# Substitutions in a minibinder against a bacterial YlxP-like protein

The target was a bacterial YlxP-like protein.

Target sequence: MVVGILTVKLGIPGARSLKEKRKVVRSVKDRVKAKFNASIAEVANHDLHQTATLGVSVVSADAPHADSQLQKILSLINETALVSHVSTELLNINER

Starting minibinder: HASPEEKDELQIKLSLLFLLLETIMRLDPAVAGIKFPDFDALGDPDYDYDGARAFLDEVDAKGNPILRALARRTKRQVDRVEAAANQ

Structure prediction before any mutation:
């Protein structure tokens, strides 16, 4: 069992308030959840209105599939907002 | 003293640990009834750290071995984030 973690920083240059930012963040979260069995949340920069840092996690039977899912999720997010920084991490979780 | 960058790093790590917990908890029906806290609120100055620890104690009591180990690690991270926030 593999858990994939994607961390992505978004620019939201048109946002003039936290309310406008939260609307964009909610839209991204809803689109990801609609297409992928993934967990997604804002993990940093909560008080900034033109920047959001999102965390995404997926679970898969193997690392190639987890990585493929994260790349597809990143592609979907990149269609919605400006992506400026990306990191991924794959964790092996063994059942005992 | 933690710098603003160090405080941010501690908070990001905690948020990622909660995200990982949520992902793995979906796989274990024994924890299906446990209410997951609002980790989007983690940045608030009045965040309920005691509530977060109580949630993690419940996961540690009911979860599979992976969840229990993760809950204990996450609880230590909650303590670090709270300590940094109180400086």
């Amino acid at each position: 069992m593999v858990v994939g973690i994607l961390t992505v920083k978004l620019g939201i240059p048109g946002a003039r308030s936290l309310k406008e930012k939260r609307k964009v963040v909610r839209s991204v979260k809803d689109r990801v959840k609609a297409k992928f069995n993934a967990s997604i949340a804002e993990v940093a920069n909560h008080d900034l209105h033109q920047t959001a840092t999102l965390g995404v996690s997926v679970v898969s039977a193997d690392a190639p599939h987890a990585d493929s899912q994260l790349q597809k999720i990143l592609s979907l997010i990149n269609e919605t907002a400006l992506v400026s920084h990306v990191s991924t991490e794959l964790l092996n979780i063994n059942e005992r | 003293h933690a710098s603003p960058e160090e405080k941010d790093e501690l908070q990001i790590k905690l948020s990622l640990l909660f995200l990982l917990l949520e992902t793995i908890m979906r796989l274990d029906p024994a924890v299906a009834g446990i209410k997951f806290p609002d980790f989007d609120a983690l940045g608030d100055p009045d965040y309920d750290y005691d509530g977060a620890r109580a949630f993690l104690d419940e996961v540690d009591a009911k979860g599979n071995p992976i969840l229990r180990a993760l809950a204990r690690r996450t609880k230590r991270q909650v303590d670090r984030v709270e300590a940094a926030a109180n400086q």

All structures and binding effects described here were computed, and confirming them would take experiments.

## 1. E22→P/L27→Y/I66→V

It would seem that E22→P/L27→Y/I66→V left predicted affinity lower than in the starting design, which remained the template, the best design so far. Binder E22 had hydrogen-bonded to target S39, while L27 had rested against target M1 and V59, and I66 against target I93. The variant could not be placed reliably on the target. Proline may have disrupted the binder's first helix, but its effect was not isolated.

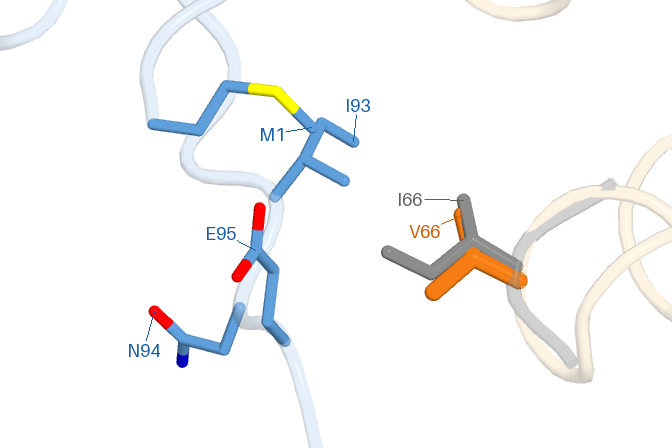
Binder I66→V, overlaid on the starting pose near target M1, I93, N94 and E95, with the old side chain gray, the new one orange and target residues blue. Dashes in these pictures mark polar contacts in a single prediction; the text goes by what most predictions agree on, which may be fewer bonds.

## 2. S15→W/E22→T/I66→F

S15→W/E22→T/I66→F seemed to hurt modelled binding and was dropped. Binder S15 had sat against target V43, where a bulky tryptophan might have been hard to accommodate. With no dependable model of the complex, however, any of the substitutions could have been responsible.

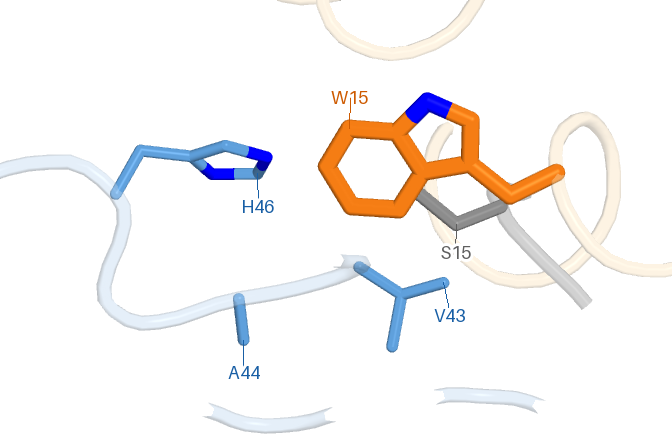
Binder S15→W with target V43, A44 and H46.

## 3. E22→S

The takeaway for E22→S was that predicted binding held steady. Serine, like the original glutamate, hydrogen-bonded to target S39, suggesting that the bond mattered more than side-chain length or negative charge. The template kept E22.

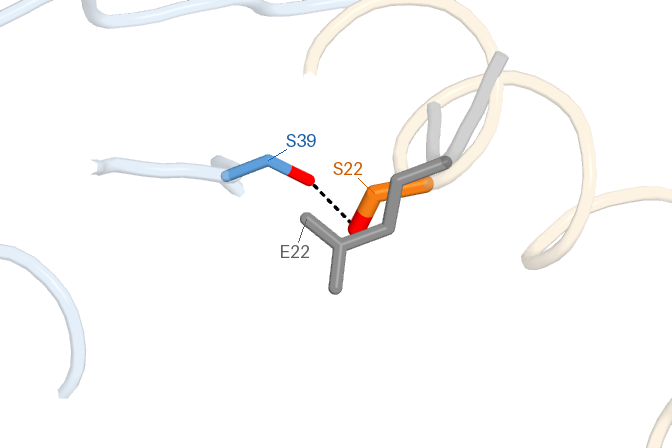
Binder E22→S beside target S39.

## 4. S15→K

The S15→K variant was computed to bind about as strongly as the template and was not adopted. Lysine lay against target V43 as serine had, so this position tolerated a long, flexible side chain. Binder R26 lost its hydrogen bond to target N37, with no evident net cost.

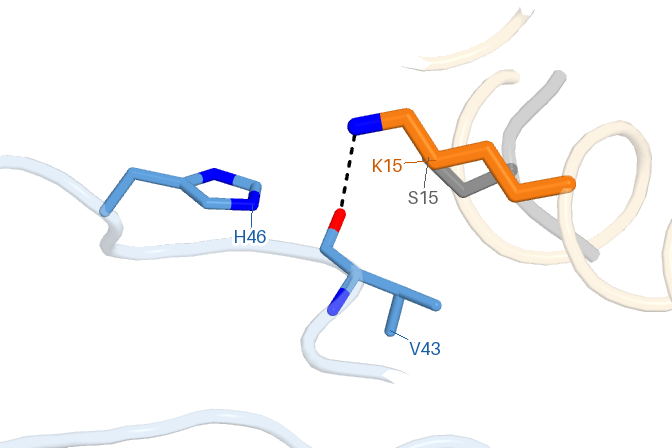
Binder S15→K with target V43 and H46.

## 5. Q11→R/I12→K/F39→V

The computed verdict on Q11→R/I12→K/F39→V was that it stabilized binding. Binder Q11 had made no lasting contact, whereas arginine grazed target V43. Binder I12 had leaned on target A44, and lysine traded that for light contacts with target T7, V43 and A44. Although charged at their tips, both new side chains have hydrocarbon stems that can lie along nonpolar surfaces.

On the second helix, binder V39 met target A41 as phenylalanine had, and elsewhere binder I24 gained contact with target I93. No single substitution could be credited, and all three entered the new template.

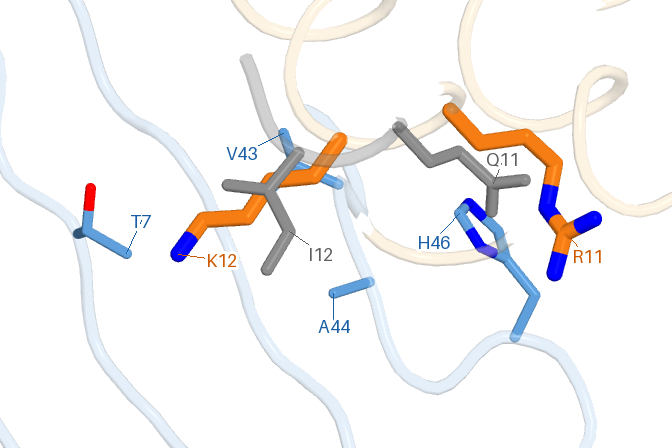
Binder I12→K and Q11→R with target T7, V43, A44 and H46.

## 6. K12→A

K12→A likely made for a looser binder, according to the prediction, so lysine stayed. Alanine still brushed target V43 but no longer reached target T7 or A44, which suggests that length was useful here. Farther along the helix, binder L19 gained contact with target S57, while binder E22 lost its hydrogen bond to target S39.

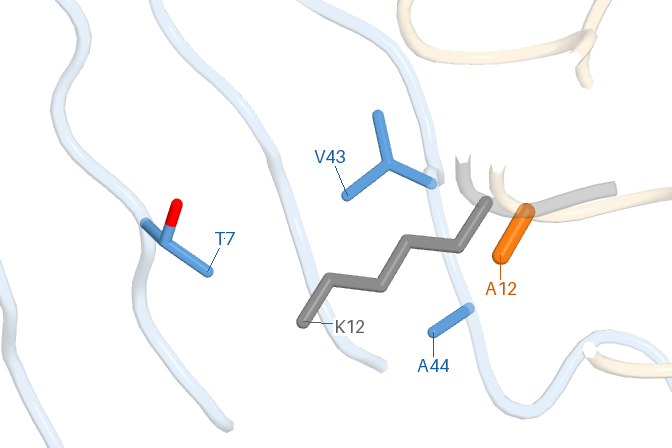
Binder K12→A with target T7, V43 and A44.

## 7. L19→F/L27→K/I66→R

L19→F/L27→K/I66→R appeared to leave predicted affinity far lower and was discarded. In the template, binder L19 had nestled against target S39, I40, A41 and G55, L27 against target M1 and V59, and I66 against target I93 and E95. No trustworthy bound arrangement emerged for the variant. Crowding by the aromatic ring and placing charges on largely nonpolar surfaces were both plausible causes.

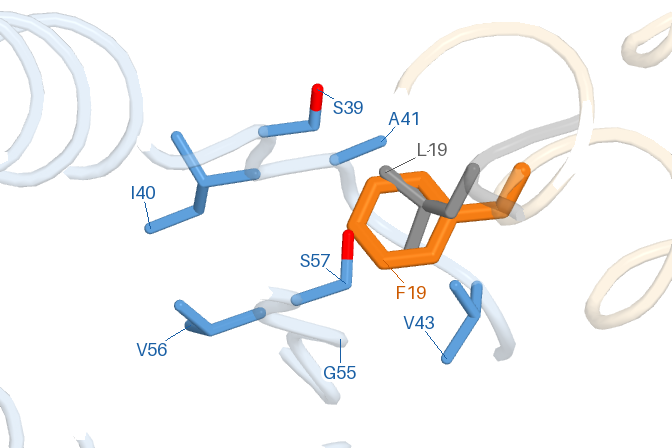
Binder L19→F with target residues including S39, I40, A41 and G55.

## 8. E22→F/R26→K/D44→E

In the model, E22→F/R26→K/D44→E seemed to hurt binding, and the template stood. Phenylalanine only skimmed target S39 and could not replace glutamate's hydrogen bond. Binder K26 preserved arginine's bonds to target N37 and the backbone of target A38. In a binder loop, D44→E turned a faint contact with target R22 into a salt bridge. The lost hydrogen bond may have outweighed that gain, though the effects were not separated.

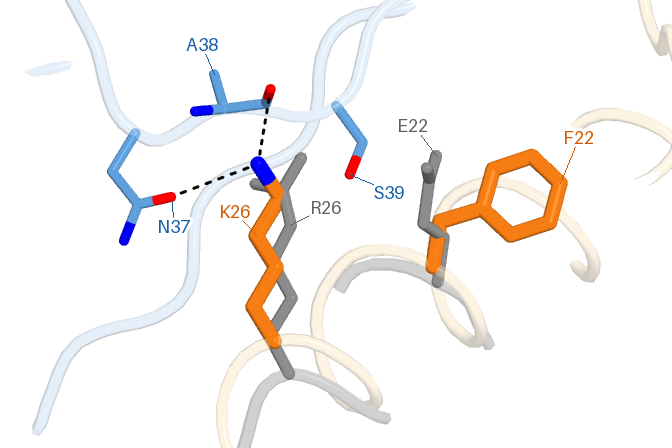
Binder R26→K and E22→F with target N37, A38 and S39.

## 9. E22→R

For E22→R, the upshot was that predicted binding deteriorated. Arginine lay against target S39 without forming the hydrogen bond that glutamate and serine had made. A polar side chain was apparently not enough unless it could position its bonding group suitably, and the reversed charge may also have contributed. Glutamate was retained.

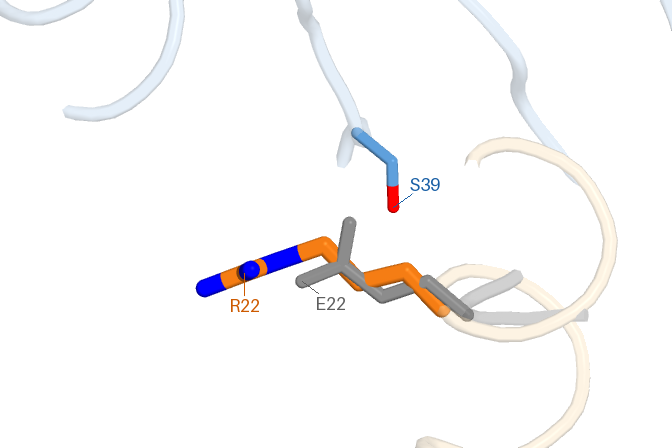
Binder E22→R beside target S39.

## 10. R11→N

The R11→N variant was predicted to bind less strongly than the template and was set aside. The shorter asparagine gave up arginine's glancing contact with target V43. As with K12→A, binder L19 picked up target S57 while binder E22 lost its hydrogen bond to target S39, hinting that shortening a side chain here shifted how the helix sat.

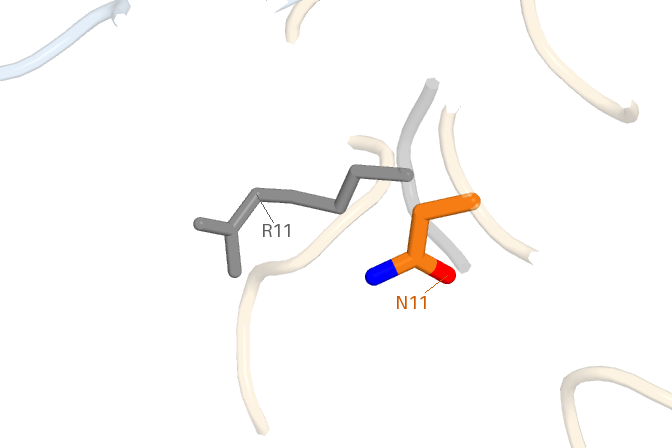
Binder R11→N, with no target residue near enough to be drawn.

## 11. L27→Y

The modelled verdict on L27→Y was that it destabilized binding, so leucine stayed. Tyrosine kept the contact with target V59 and added a hydrogen bond to target N37. However, it lost target M1, and binder I24 parted from target I93. The new bond apparently did not repay the lost nonpolar packing.

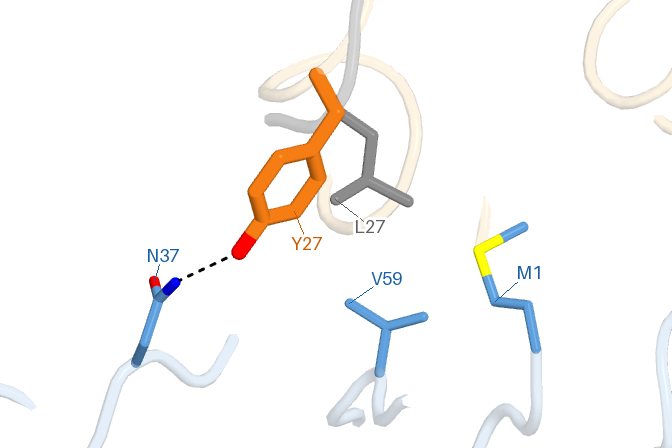
Binder L27→Y with target M1, N37 and V59.

## 12. L20→I

L20→I was expected to make the binder tighter than the template. Leucine had contacted target V3, whereas isoleucine reached both V3 and I5, neighbors on one face of a target strand. The two side chains are the same size, so the gain probably came from shape, with isoleucine branching closer to the backbone. This variant became the template.

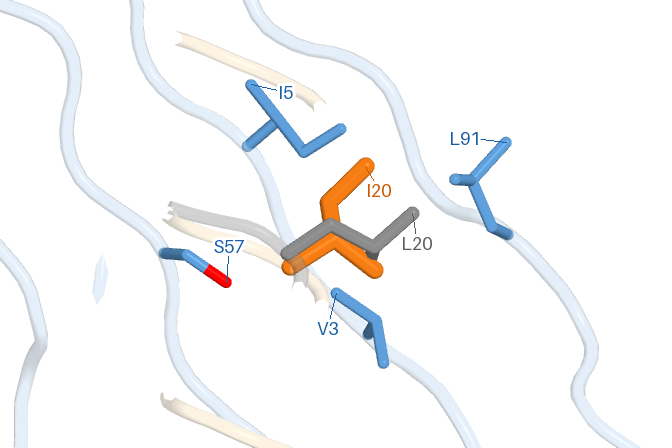
Binder L20→I with target V3, I5, S57 and L91.

## 13. E22→K

It would seem that E22→K left computed affinity far lower. Like arginine, lysine touched target S39 without hydrogen-bonding to it and replaced a negative charge with a positive one. The contacts did not explain why the penalty was so large. The template again kept E22.

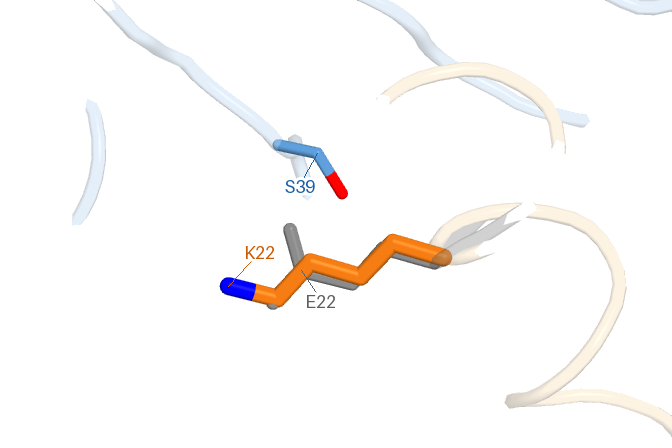
Binder E22→K beside target S39.

## 14. S15→G

S15→G seemed to help predicted binding and was carried forward. Glycine made only slight contact with target V43, where serine had packed, but neighboring binder L16 now settled against that valine. Glycine usually costs helix stability, yet here it may have allowed a better seating. Since lysine had been tolerated in an earlier template, the position followed no simple rule of size.

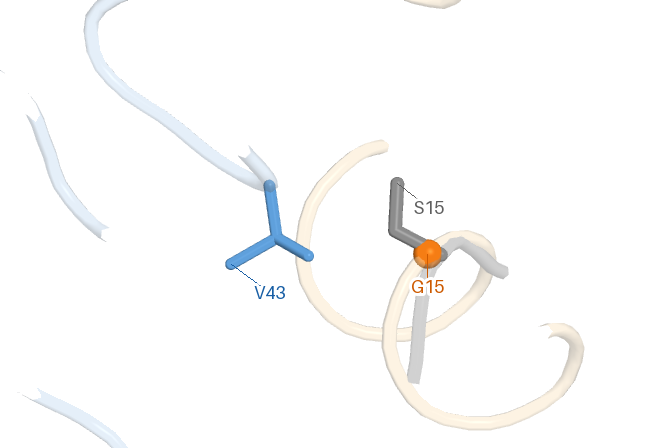
Binder S15→G beside target V43.

## 15. L16→P

The takeaway for L16→P was that modelled binding deteriorated sharply, and leucine remained. Proline still met target V43, and binder D40 even gained packing against target K29 and A41, so the contacts did not account for the drop. A likelier cause was strain in the helix, since proline lacks the backbone NH needed for helical hydrogen bonding.

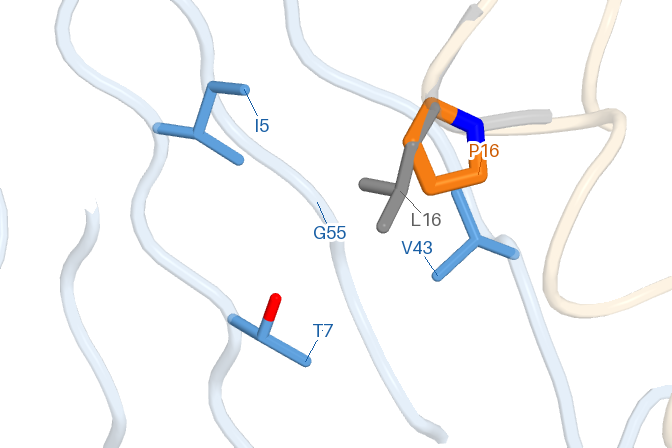
Binder L16→P with target I5, T7, V43 and G55.

## 16. L19→M

The L19→M variant was computed to bind less strongly than the template and was not kept. Methionine preserved contacts with target S39 and I40 but exchanged target G55 for A41. Branched leucine may have filled the space over that glycine better than the more flexible, unbranched methionine did.

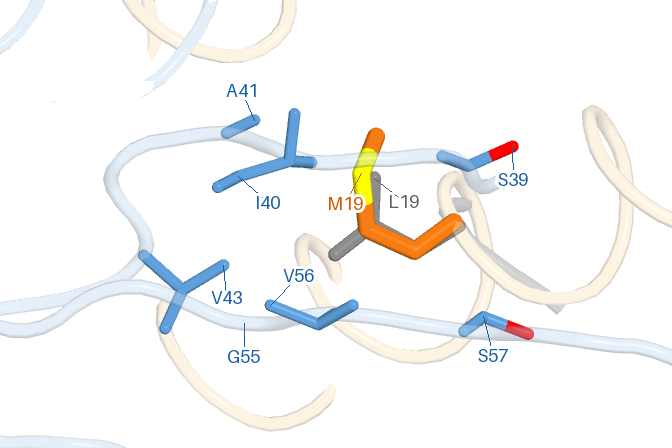
Binder L19→M with target residues including S39, I40, A41 and G55.

## 17. D8→E/I20→A/V39→I

The prediction for D8→E/I20→A/V39→I was that it destabilized binding, leaving the template unchanged. Binder E8 kept aspartate's contact with target A44 and its hydrogen bond to the backbone of target N45, and binder I39 still met target A41. Alanine, however, replaced isoleucine's packing against target V3 and I5 with faint contacts to target V3, S57 and L91. That loss was the likeliest cause, though it was not tested alone, and a new contact between binder L16 and target I5 did not offset the decline.

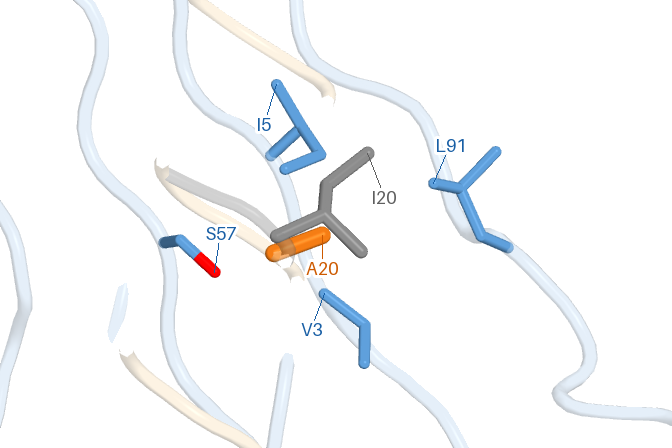
Binder I20→A with target V3, I5, S57 and L91.

## The resulting design

The best design overall was variant 14, which carried Q11→R/I12→K/S15→G/L20→I/F39→V. It was predicted to bind far better than the start, and its interface was modelled with confidence.

Final sequence: HASPEEKDELRKKLGLLFLILETIMRLDPAVAGIKFPDVDALGDPDYDYDGARAFLDEVDAKGNPILRALARRTKRQVDRVEAAANQ

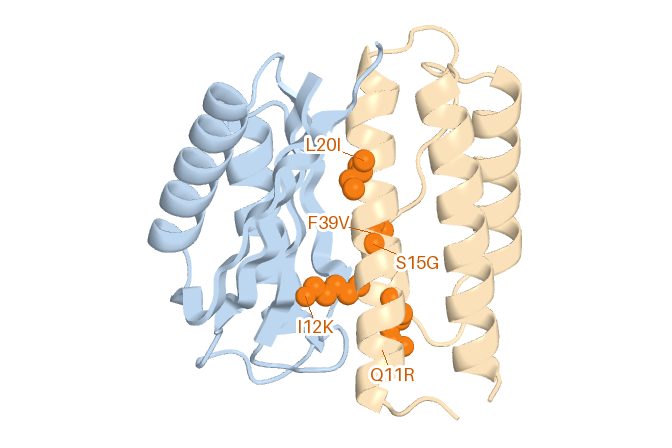
The final complex, with the target pale blue, the binder pale orange and side chains that differ from the start as orange spheres.

## What this target wants from a binder

The predictions favored a helix laying well-fitted aliphatic side chains across the target's strands. Binder L16 met target V43, L19 covered target S39, I40 and G55, I20 reached target V3 and I5, I24 met target V3 and I93, and L27 rested on target V59. Shape mattered, with leucine preferred at binder positions 19 and 27 and isoleucine at 20. From the second helix, binder V39 added contact with target A41.

Among polar contacts, they favored a side chain at binder position 22 that hydrogen-bonded to target S39, as glutamate and serine did. Binder T23 also bonded to target S39 and S57, R26 to target N37 and the A38 backbone, and D8 to the target N45 backbone, while D40 formed a salt bridge with target K29. None of those four was varied alone. Near target V43 and A44, the preferred binder residues were the long R11 and K12, together with G15.

The predictions argued against a positive charge at binder position 22, proline within the first helix, and shorter side chains at 11, 12 or probably 20. They also disfavored variants that gained a polar contact while giving up existing packing or the hydrogen bond to target S39.